# Reading a nanobody interface with a DUF2283 protein, substitution by substitution

The target is a DUF2283 domain-containing protein from Gloeocapsopsis, and the sequence here may be just one domain of it. Its binding site consists mostly of strands and loops, with acidic side chains set among hydrophobic and small polar ones.

Target sequence: MKFTYDKATDDAYIKFSPKSVVDSIEIEEDIVFDLDENDEVIGVEILSLKNKTPEQLRNIYRYSEYPIKNEDIQELKDIFSCFIPCGV

Starting nanobody (VHH): QVQLQESGGGLVQAGGSLRLSCAASGRTDDIEAMGWFRKAPGKEREFVAAIRLGFDRTYYADSVKGRFAFSRDNAKNTVYLQMNSLKPEDTAVYYCVARDSDDRDFGDEELYDYWGQGTQVTVSS

The predicted pose of the binder on its target:
């Protein structure tokens, strides 16, 4: 799993897999899932990261239409703990 | 192997608008993103805007968000930057950029393989 943060755009990107992106969907304002050819989530993009609430970030691993694998959810939680204040 | 040509720069009053164009030629099939950087006298070159071509997702620096809009014309291999509500601080040489990389570091100028010659934008008070 690779995490990048672009300070110039306030854009965070988490790539789960080296697979090619086949489709890209905005699941919620400024939150985008990148999908492979099998409609599996291989990347998550969060625009305007500084403006996101803990609840908005938690919706990422609750999104049922394109569910993220359980092993990837735990890594996401670890990454988000770096950006979300303690007390969630 | 990709060449970028900017146009549409010029002199405009504060509060006015300009539309920059960038035409891409050569081997454009592998271009993943295009964007704009600008260089003002006495300042470092800075990111302005980018578009991720496969999905038309646009990205903006905070200083231009809400005032500038990126778009493209697929039929013409041309991208546009609509600049509204221009301020004297927007005065700079604007460079069209392009890259093959699918990374999300749009503000990193070292990731852009192709650079245009630049077009001057001057905003008078």

Numbering runs sequentially along each chain and follows no antibody scheme. All structures and outcomes here are computed predictions, and none has been tested experimentally.

At the start, the binder's CDR2 contributes Arg52, Phe55, Arg57 and Tyr59, its CDR3 contributes Asp102, Arg104 and backbone hydrogen bonds, and framework Phe47 also touches the target. Each candidate is built on and compared with the working design, meaning the best one so far.

## 1. R52Q

Modeling suggests that, with R52Q, the binder loses much of its affinity. Arg52 in CDR2 forms a salt bridge with target Asp34, and the glutamine variant cannot be placed reliably on the target. Glutamine can hydrogen-bond but is shorter and neutral, so charge or reach probably matters here. The starting sequence remains the working design.

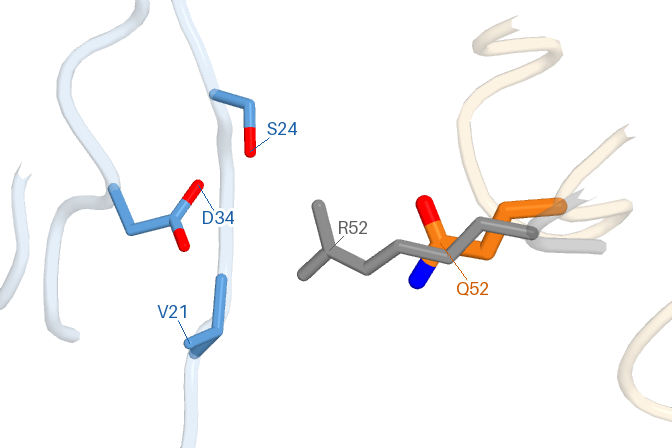
R52Q near target Val21, Ser24 and Asp34, with the old side chain gray, the new one orange and target residues blue. These views use one predicted model apiece and draw its polar contacts as dashes; a bond that most other predictions lack is treated as absent in the text.

## 2. I31T + D105H + G107R

I31T + D105H + G107R is predicted to enhance affinity. Position 31 in CDR1 makes no consistent contact with either side chain. In CDR3, Asp105 only grazes the target, whereas His105 hydrogen-bonds to target Thr4 and rests against Asp6 and Ala12. Gly107 offers a backbone hydrogen bond to target Asp6; Arg107 instead forms a salt bridge with Asp11, hydrogen-bonds to Ser48 and touches Thr9.

The pose shifts, taking binder Phe47 off the target and pairing framework Lys65 with target Glu29 and Asp30. Dropping an acid and adding a base plausibly suits this acidic surface, though this comparison cannot divide the credit. All three substitutions enter the working design.

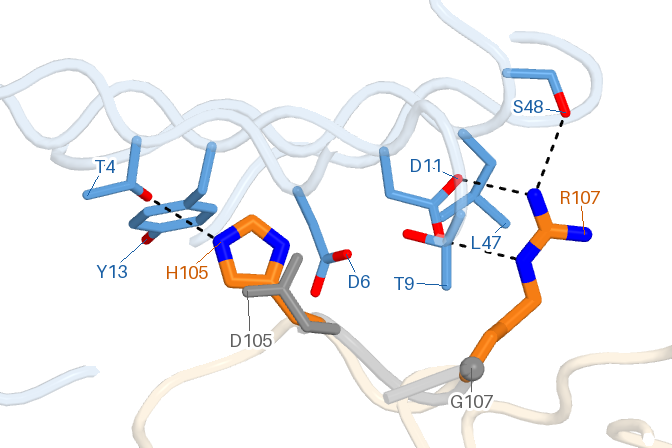
D105H and G107R near target Thr4, Asp6, Asp11 and Ser48, with the old binder laid onto the new pose.

## 3. F55Y + R104V + R107G

Predicted binding after F55Y + R104V + R107G is far worse than the working design's, and no dependable complex emerges. Phe55 in CDR2, which lies along target Val21 to Ser24, acquires a hydroxyl. Meanwhile CDR3 loses Arg104, which engages target Tyr13 and Asp34, and Arg107, the partner of Asp11. Removing both charges is a plausible cause, leaving the tyrosine's effect unknown.

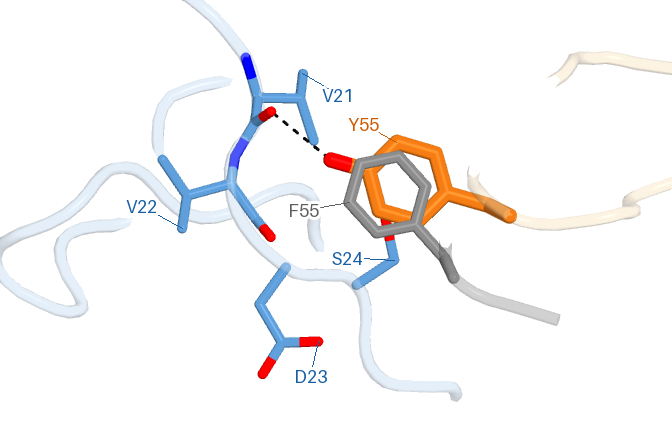
F55Y beside target Val21, Val22, Asp23 and Ser24.

## 4. H105I

Carrying H105I, the binder is expected to bind about as well as the working design. Isoleucine gives up the hydrogen bond to target Thr4 but sits against Asp6, Asp11 and Ala12. Binder Arg104 loses its hydrogen bond to target Tyr13 and Tyr59 leaves Leu47, while Arg107 reaches Leu47 and Asp108 reaches Thr9. These changes may roughly cancel, and His105 stays.

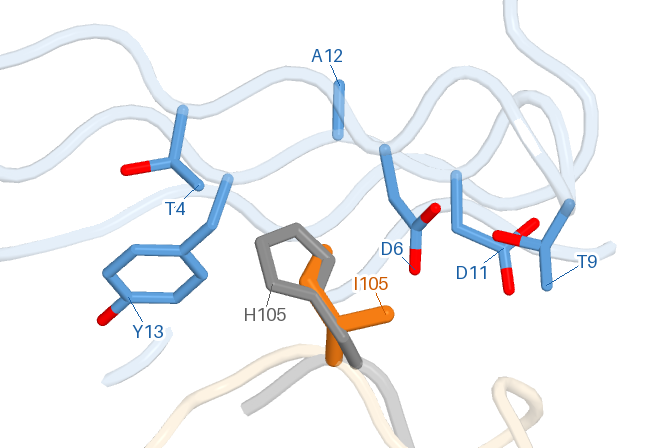
H105I among target Thr4, Asp6, Asp11 and Ala12.

## 5. R107G

Modeling suggests that R107G costs the binder affinity. Arginine's links to target Asp11, Ser48 and Thr9 give way to the original backbone hydrogen bond with Asp6. The pose shifts, bringing binder Phe47 back to target Thr9 and separating Lys65 from Glu29. This isolates one part of candidate 2: Arg107 contributes in its own right, perhaps by holding the pose, and it is kept.

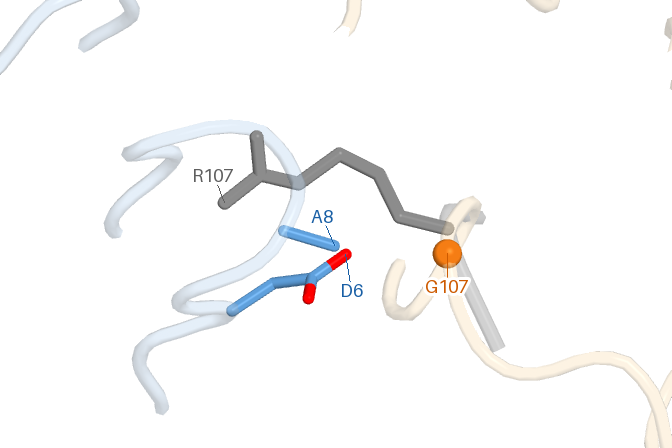
R107G near target Asp6 and Ala8, with the old binder laid onto the new pose.

## 6. H105L

Compared with the working design, H105L is predicted to reduce affinity. Leucine contacts target Thr4, Asp6, Asp11 and Ala12 but cannot hydrogen-bond to Thr4, and the bond from binder Arg104 to target Tyr13 disappears. Isoleucine loses the same bonds without a penalty, so they cannot be the whole explanation. Side-chain shape may matter, or the neighboring contacts that only the isoleucine variant gains.

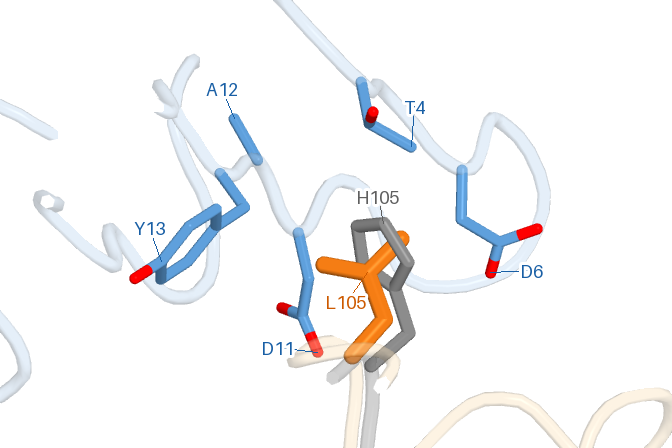
H105L among target Thr4, Asp6, Asp11 and Ala12.

## 7. R57M + F106L + D108E

Binding after R57M + F106L + D108E is computed to be far worse, with no trustworthy placement. Arg57 in CDR2 pairs with target Glu26 and hydrogen-bonds to the Ser24 backbone, and methionine can replace neither interaction. In CDR3, Phe106 only brushes target Glu45, and swapping Asp108 for glutamate keeps a negative charge where it faces target Asp6. Arg57 is the likeliest loss, but it is not tested alone.

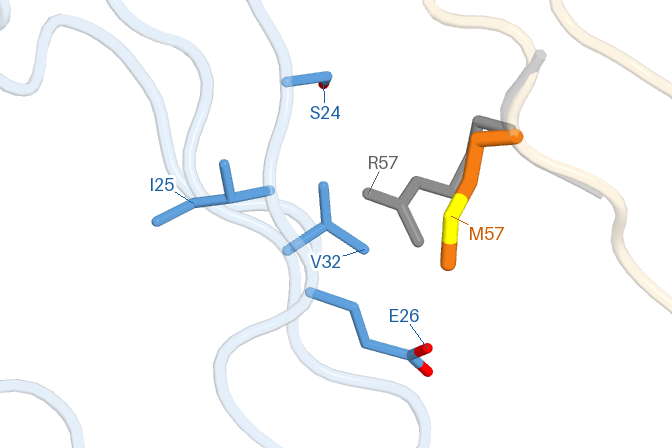
R57M near target Ser24, Glu26 and Val32, with the variant laid onto the earlier design's pose.

## 8. Y59W

With Y59W, the binder is predicted to be much weaker, and its position becomes uncertain. Tyr59 in CDR2 hydrogen-bonds to target Glu45 and leans against Leu47. Tryptophan is still aromatic, but it is bulkier and lacks the hydroxyl. This spot appears to need tyrosine's particular shape, its donor geometry or both.

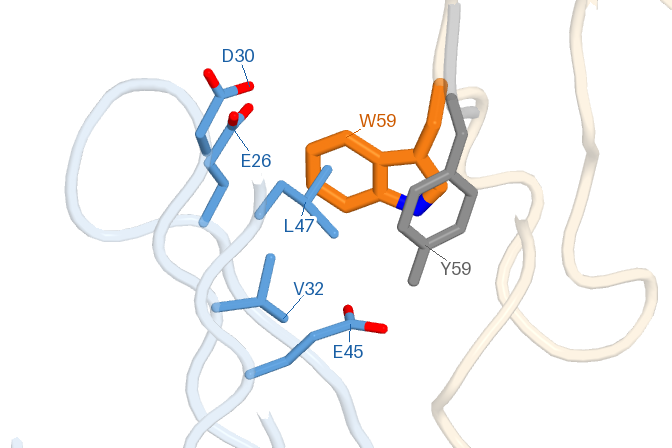
Y59W near target Val32, Glu45 and Leu47, with the variant laid onto the earlier design's pose.

## 9. F55R + R57L + F106M

Modeling suggests a large loss of affinity upon F55R + R57L + F106M, and gives no credible complex. The ring covering target Val21 to Ser24 becomes a flexible charged chain, the partner of Glu26 becomes nonpolar, and the light contact with Glu45 is altered. Net charge is unchanged, which hints that the location of a charge matters, though no single substitution can be blamed.

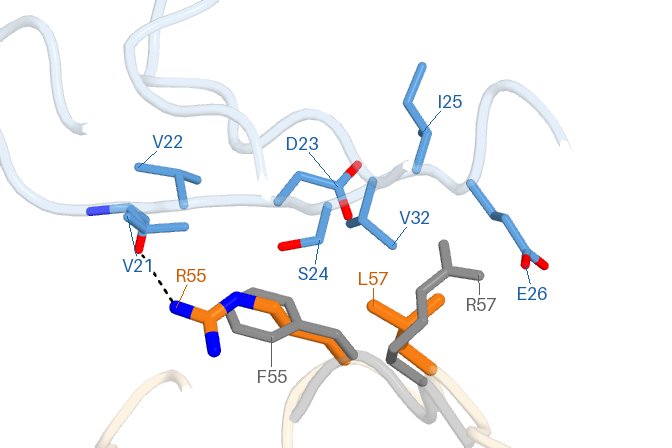
F55R and R57L along target Val21 to Glu26 and Val32.

## 10. Y59H + R104H + R107Y

Y59H + R104H + R107Y is predicted to reduce affinity sharply, leaving the binding mode unresolved. Histidine is shorter than Tyr59 and may not reach target Glu45. Mostly neutral His104 and neutral Tyr107 are poor substitutes for the salt bridges to target Asp34 and Asp11. Any of these could contribute.

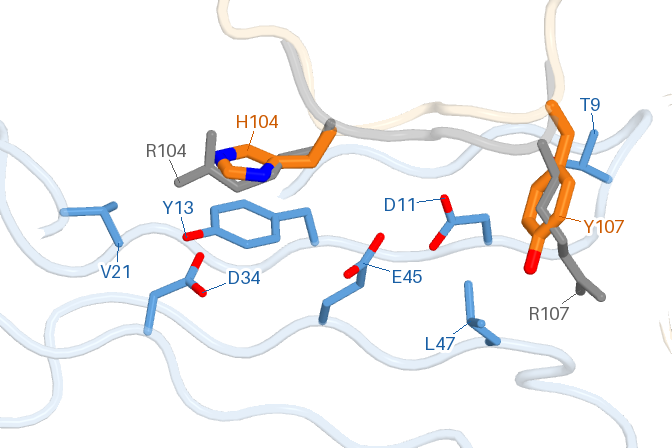
R104H and R107Y near target Asp11, Tyr13, Asp34 and Leu47.

## 11. R57N + R107S

Modeled binding after R57N + R107S falls far below the working design's, with no settled pose. Both replacements are polar, but short and uncharged, so the salt bridges to target Glu26 and Asp11 cannot form. Polarity alone apparently does not replace this pair of arginines.

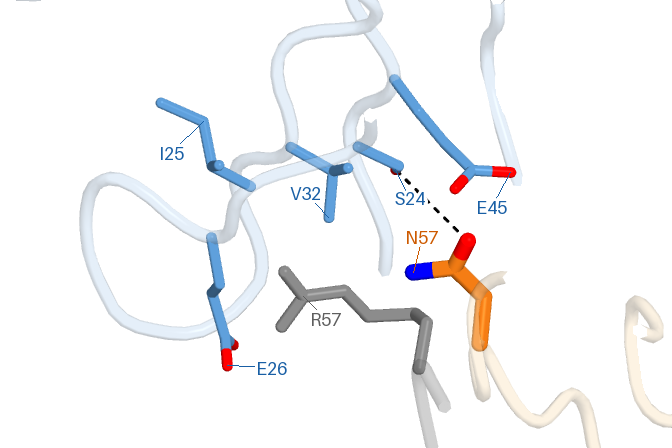
R57N near target Ser24, Ile25, Glu26 and Val32.

## 12. F106W

Carrying F106W, the binder is probably stronger than the working design, according to the model. Phenylalanine only skims target Glu45, whereas tryptophan hydrogen-bonds to it, and binder Arg107 gains contact with target Leu47. The indole keeps an aromatic ring while adding an NH donor, which plausibly suits a neighboring carboxylate. Trp106 joins the working design.

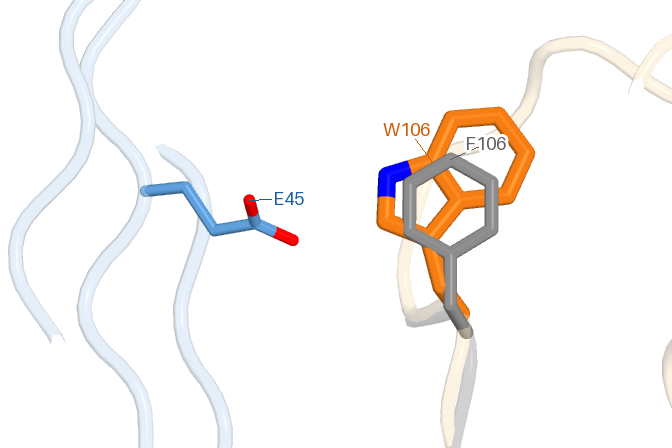
F106W beside target Glu45.

## 13. R52Y + W106H + D108H

Modeling suggests that R52Y + W106H + D108H strips away much of the affinity, and the binder has no reliable placement. Tyr52 cannot form the salt bridge to target Asp34, and His106 is smaller than the indole that reaches Glu45. His108 removes an acid beside target Asp6, but any benefit is hidden. The result fits candidate 1, where replacing Arg52 alone is enough.

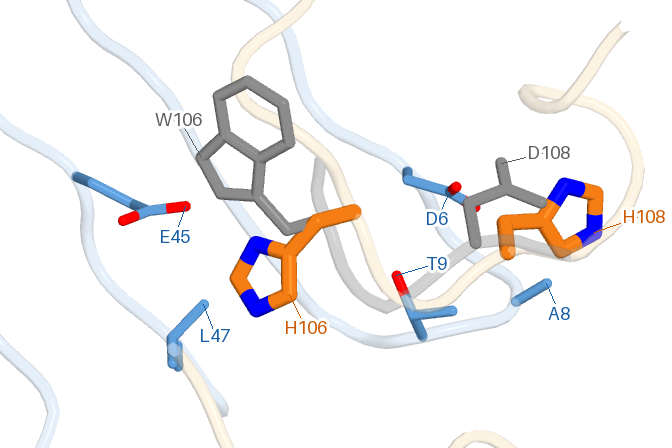
D108H and W106H near target Asp6, Thr9 and Glu45.

## 14. G54K + D108S

Relative to the working design, G54K + D108S is predicted to enhance affinity. Gly54 in CDR2 has no consistent contact, while Lys54 hydrogen-bonds to the backbone of target Val21. Ser108 replaces a like-charge encounter with target Asp6 by a hydrogen bond. Either could explain the gain.

Elsewhere, binder Arg57 adds a hydrogen bond to target Ser24, Trp106 loses its bond to Glu45, and Glu110 comes close to Asp6, another meeting of like charges. Both substitutions are carried forward.

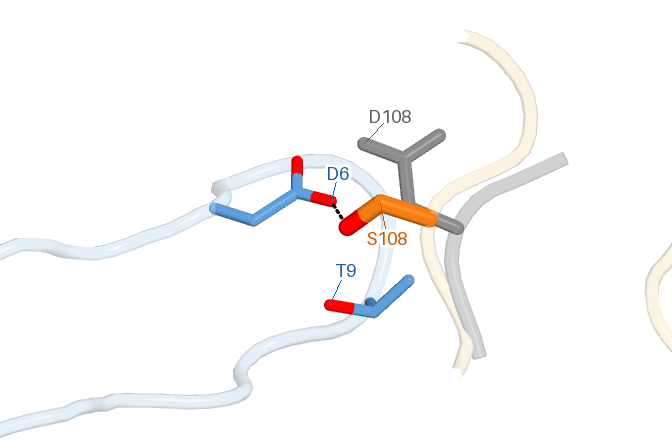
D108S near target Asp6 and Thr9.

## 15. R57K + E110M

Predicted binding after R57K + E110M is worse than the working design's. Arg57 hydrogen-bonds to target Ser24 and lies across Ile25, Glu26 and Val32; lysine keeps only Val32. Binder Phe55 also leaves Ser24, although Arg52 picks up a hydrogen bond to it. Met110 removes the CDR3 acid near target Asp6 but makes no lasting contact. The pattern suggests that arginine's broad guanidinium group matters beyond its charge, though the two substitutions are not separated.

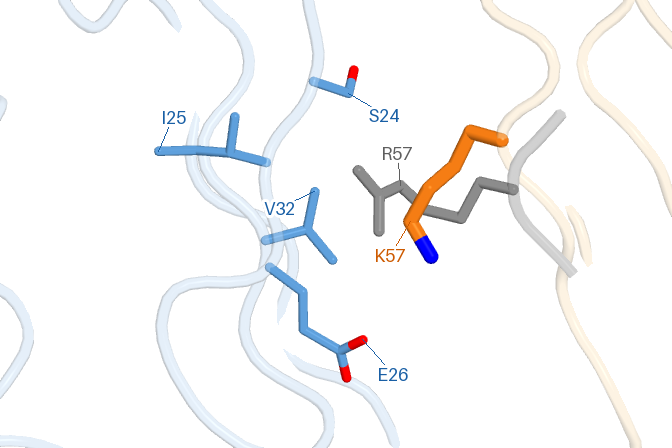
R57K near target Ser24, Ile25, Glu26 and Val32.

## 16. R57P + W106I

With R57P + W106I, the binder is expected to be much weaker. Proline touches target Ser24 and Val32 but cannot donate hydrogen bonds, and Ile106 loses tryptophan's light contact with Glu45. Binder Arg52 switches from target Asp34 to Glu45, while Lys54 and Arg104 lose their hydrogen bonds to Val21 and Tyr13. Proline's backbone constraint may be disturbing CDR2 more widely.

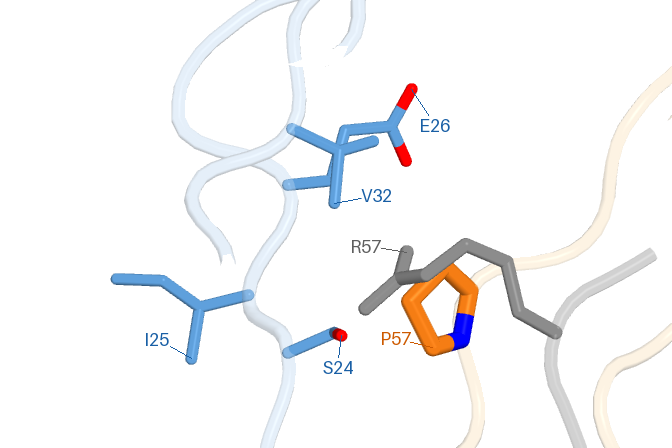
R57P near target Ser24, Ile25, Glu26 and Val32.

## 17. F55Q + Y59K + R107H

Modeling suggests a steep drop in affinity upon F55Q + Y59K + R107H, with no convincing complex. The aromatic rings against target Val21 to Ser24 and Leu47 are gone, along with the arginine serving Asp11 and Ser48. Lys59 could in principle pair with target Glu45, but it does not rescue this combination.

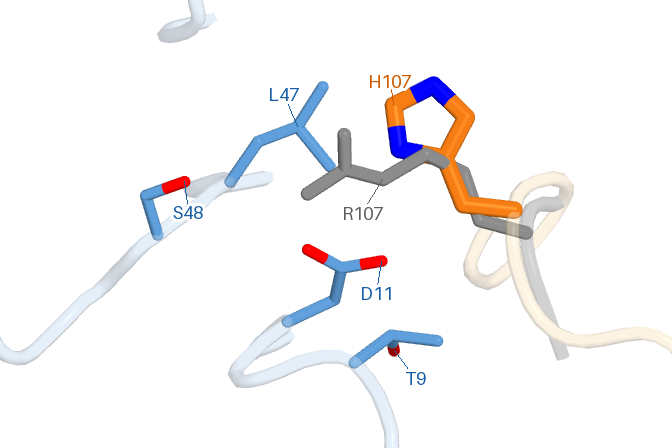
R107H near target Thr9, Asp11, Leu47 and Ser48.

## 18. D30S

D30S is predicted to preserve affinity. Binder position 30 lies in CDR1, where neither aspartate nor serine contacts the target consistently. Removing an acid away from the interface seems to offer little, and the substitution is not adopted.

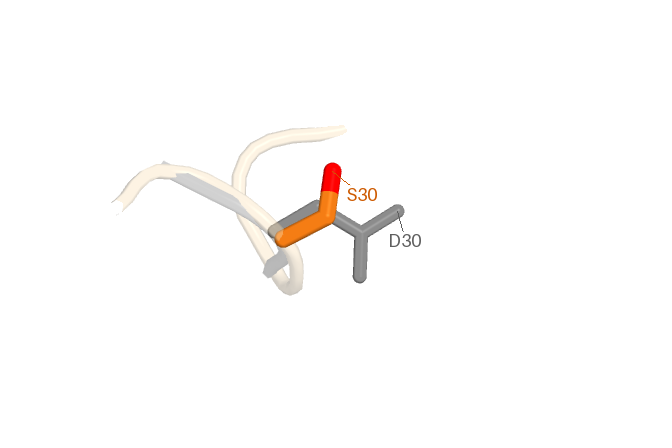
D30S, with no target residue close enough to be drawn.

## 19. R107G

Computed binding after R107G is far worse than the current working design's. Glycine only grazes target Asp6 and Ala8, abandoning Asp11, Leu47 and Ser48. The pose shifts: binder Arg104 gains a salt bridge to target Glu45, but His105 loses its hydrogen bond to Thr4 and Lys65 parts from Glu29. The penalty exceeds that in candidate 5, possibly because glycine does not recover its backbone bond to Asp6 here.

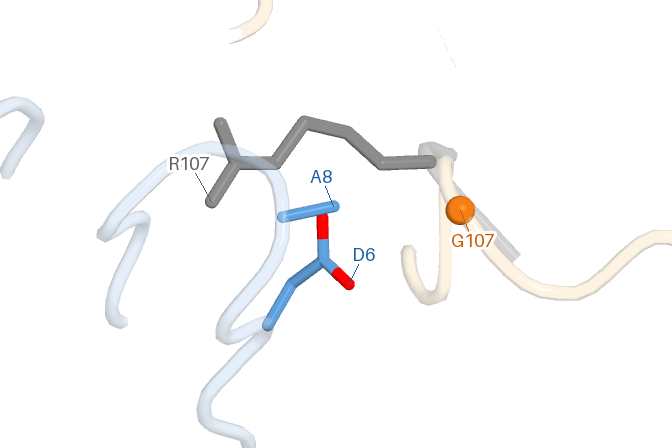
R107G near target Asp6 and Ala8, with the old binder laid onto the new pose.

## What the predictions favor for this target

The best design is candidate 14, carrying I31T + G54K + D105H + F106W + G107R + D108S. It is predicted to bind far better than the starting nanobody, with a confidently modeled interface.

Final sequence: QVQLQESGGGLVQAGGSLRLSCAASGRTDDTEAMGWFRKAPGKEREFVAAIRLKFDRTYYADSVKGRFAFSRDNAKNTVYLQMNSLKPEDTAVYYCVARDSDDRHWRSEELYDYWGQGTQVTVSS

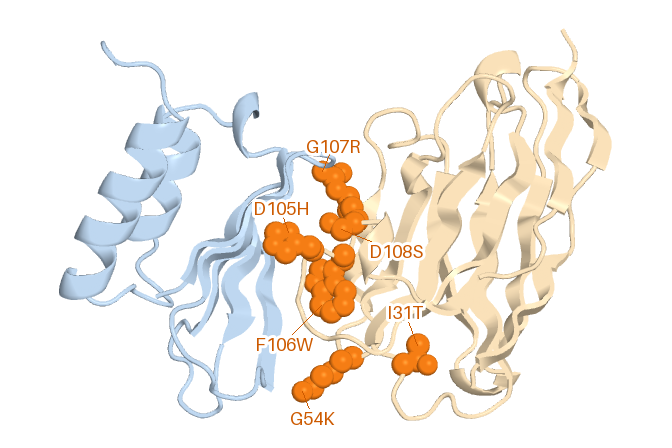
The whole final complex, with the target pale blue, the binder pale orange and side chains that differ from the start as orange spheres.

The predictions favor long, basic side chains placed at specific target acids. Single substitutions support binder Arg52 at Asp34 and Arg107 at Asp11 and Ser48. Arg57 along target Ser24 to Glu26 and Arg104 at Tyr13 and Asp34 also look important, although they are only changed in combinations. Framework Lys65 pairs with target Glu29 and Asp30.

Aromatic preferences depend on position. Binder Tyr59 suits target Glu45 and Leu47, while tryptophan is favored over phenylalanine at 106, even though its hydrogen bond does not persist. Phe55 covers target Val21 to Ser24, but is never tested alone. Position 105 accepts histidine or isoleucine better than leucine. Lys54 at the target's Val21 backbone and Ser108 at Asp6 are favored as a pair.

The modeling argues against replacing the interface arginines, putting tryptophan at 59 or expecting gains from trimming charge in CDR1. An acid facing target Asp6 is probably also best avoided, although the benefit of removing the remaining one, binder Glu110, is unproven.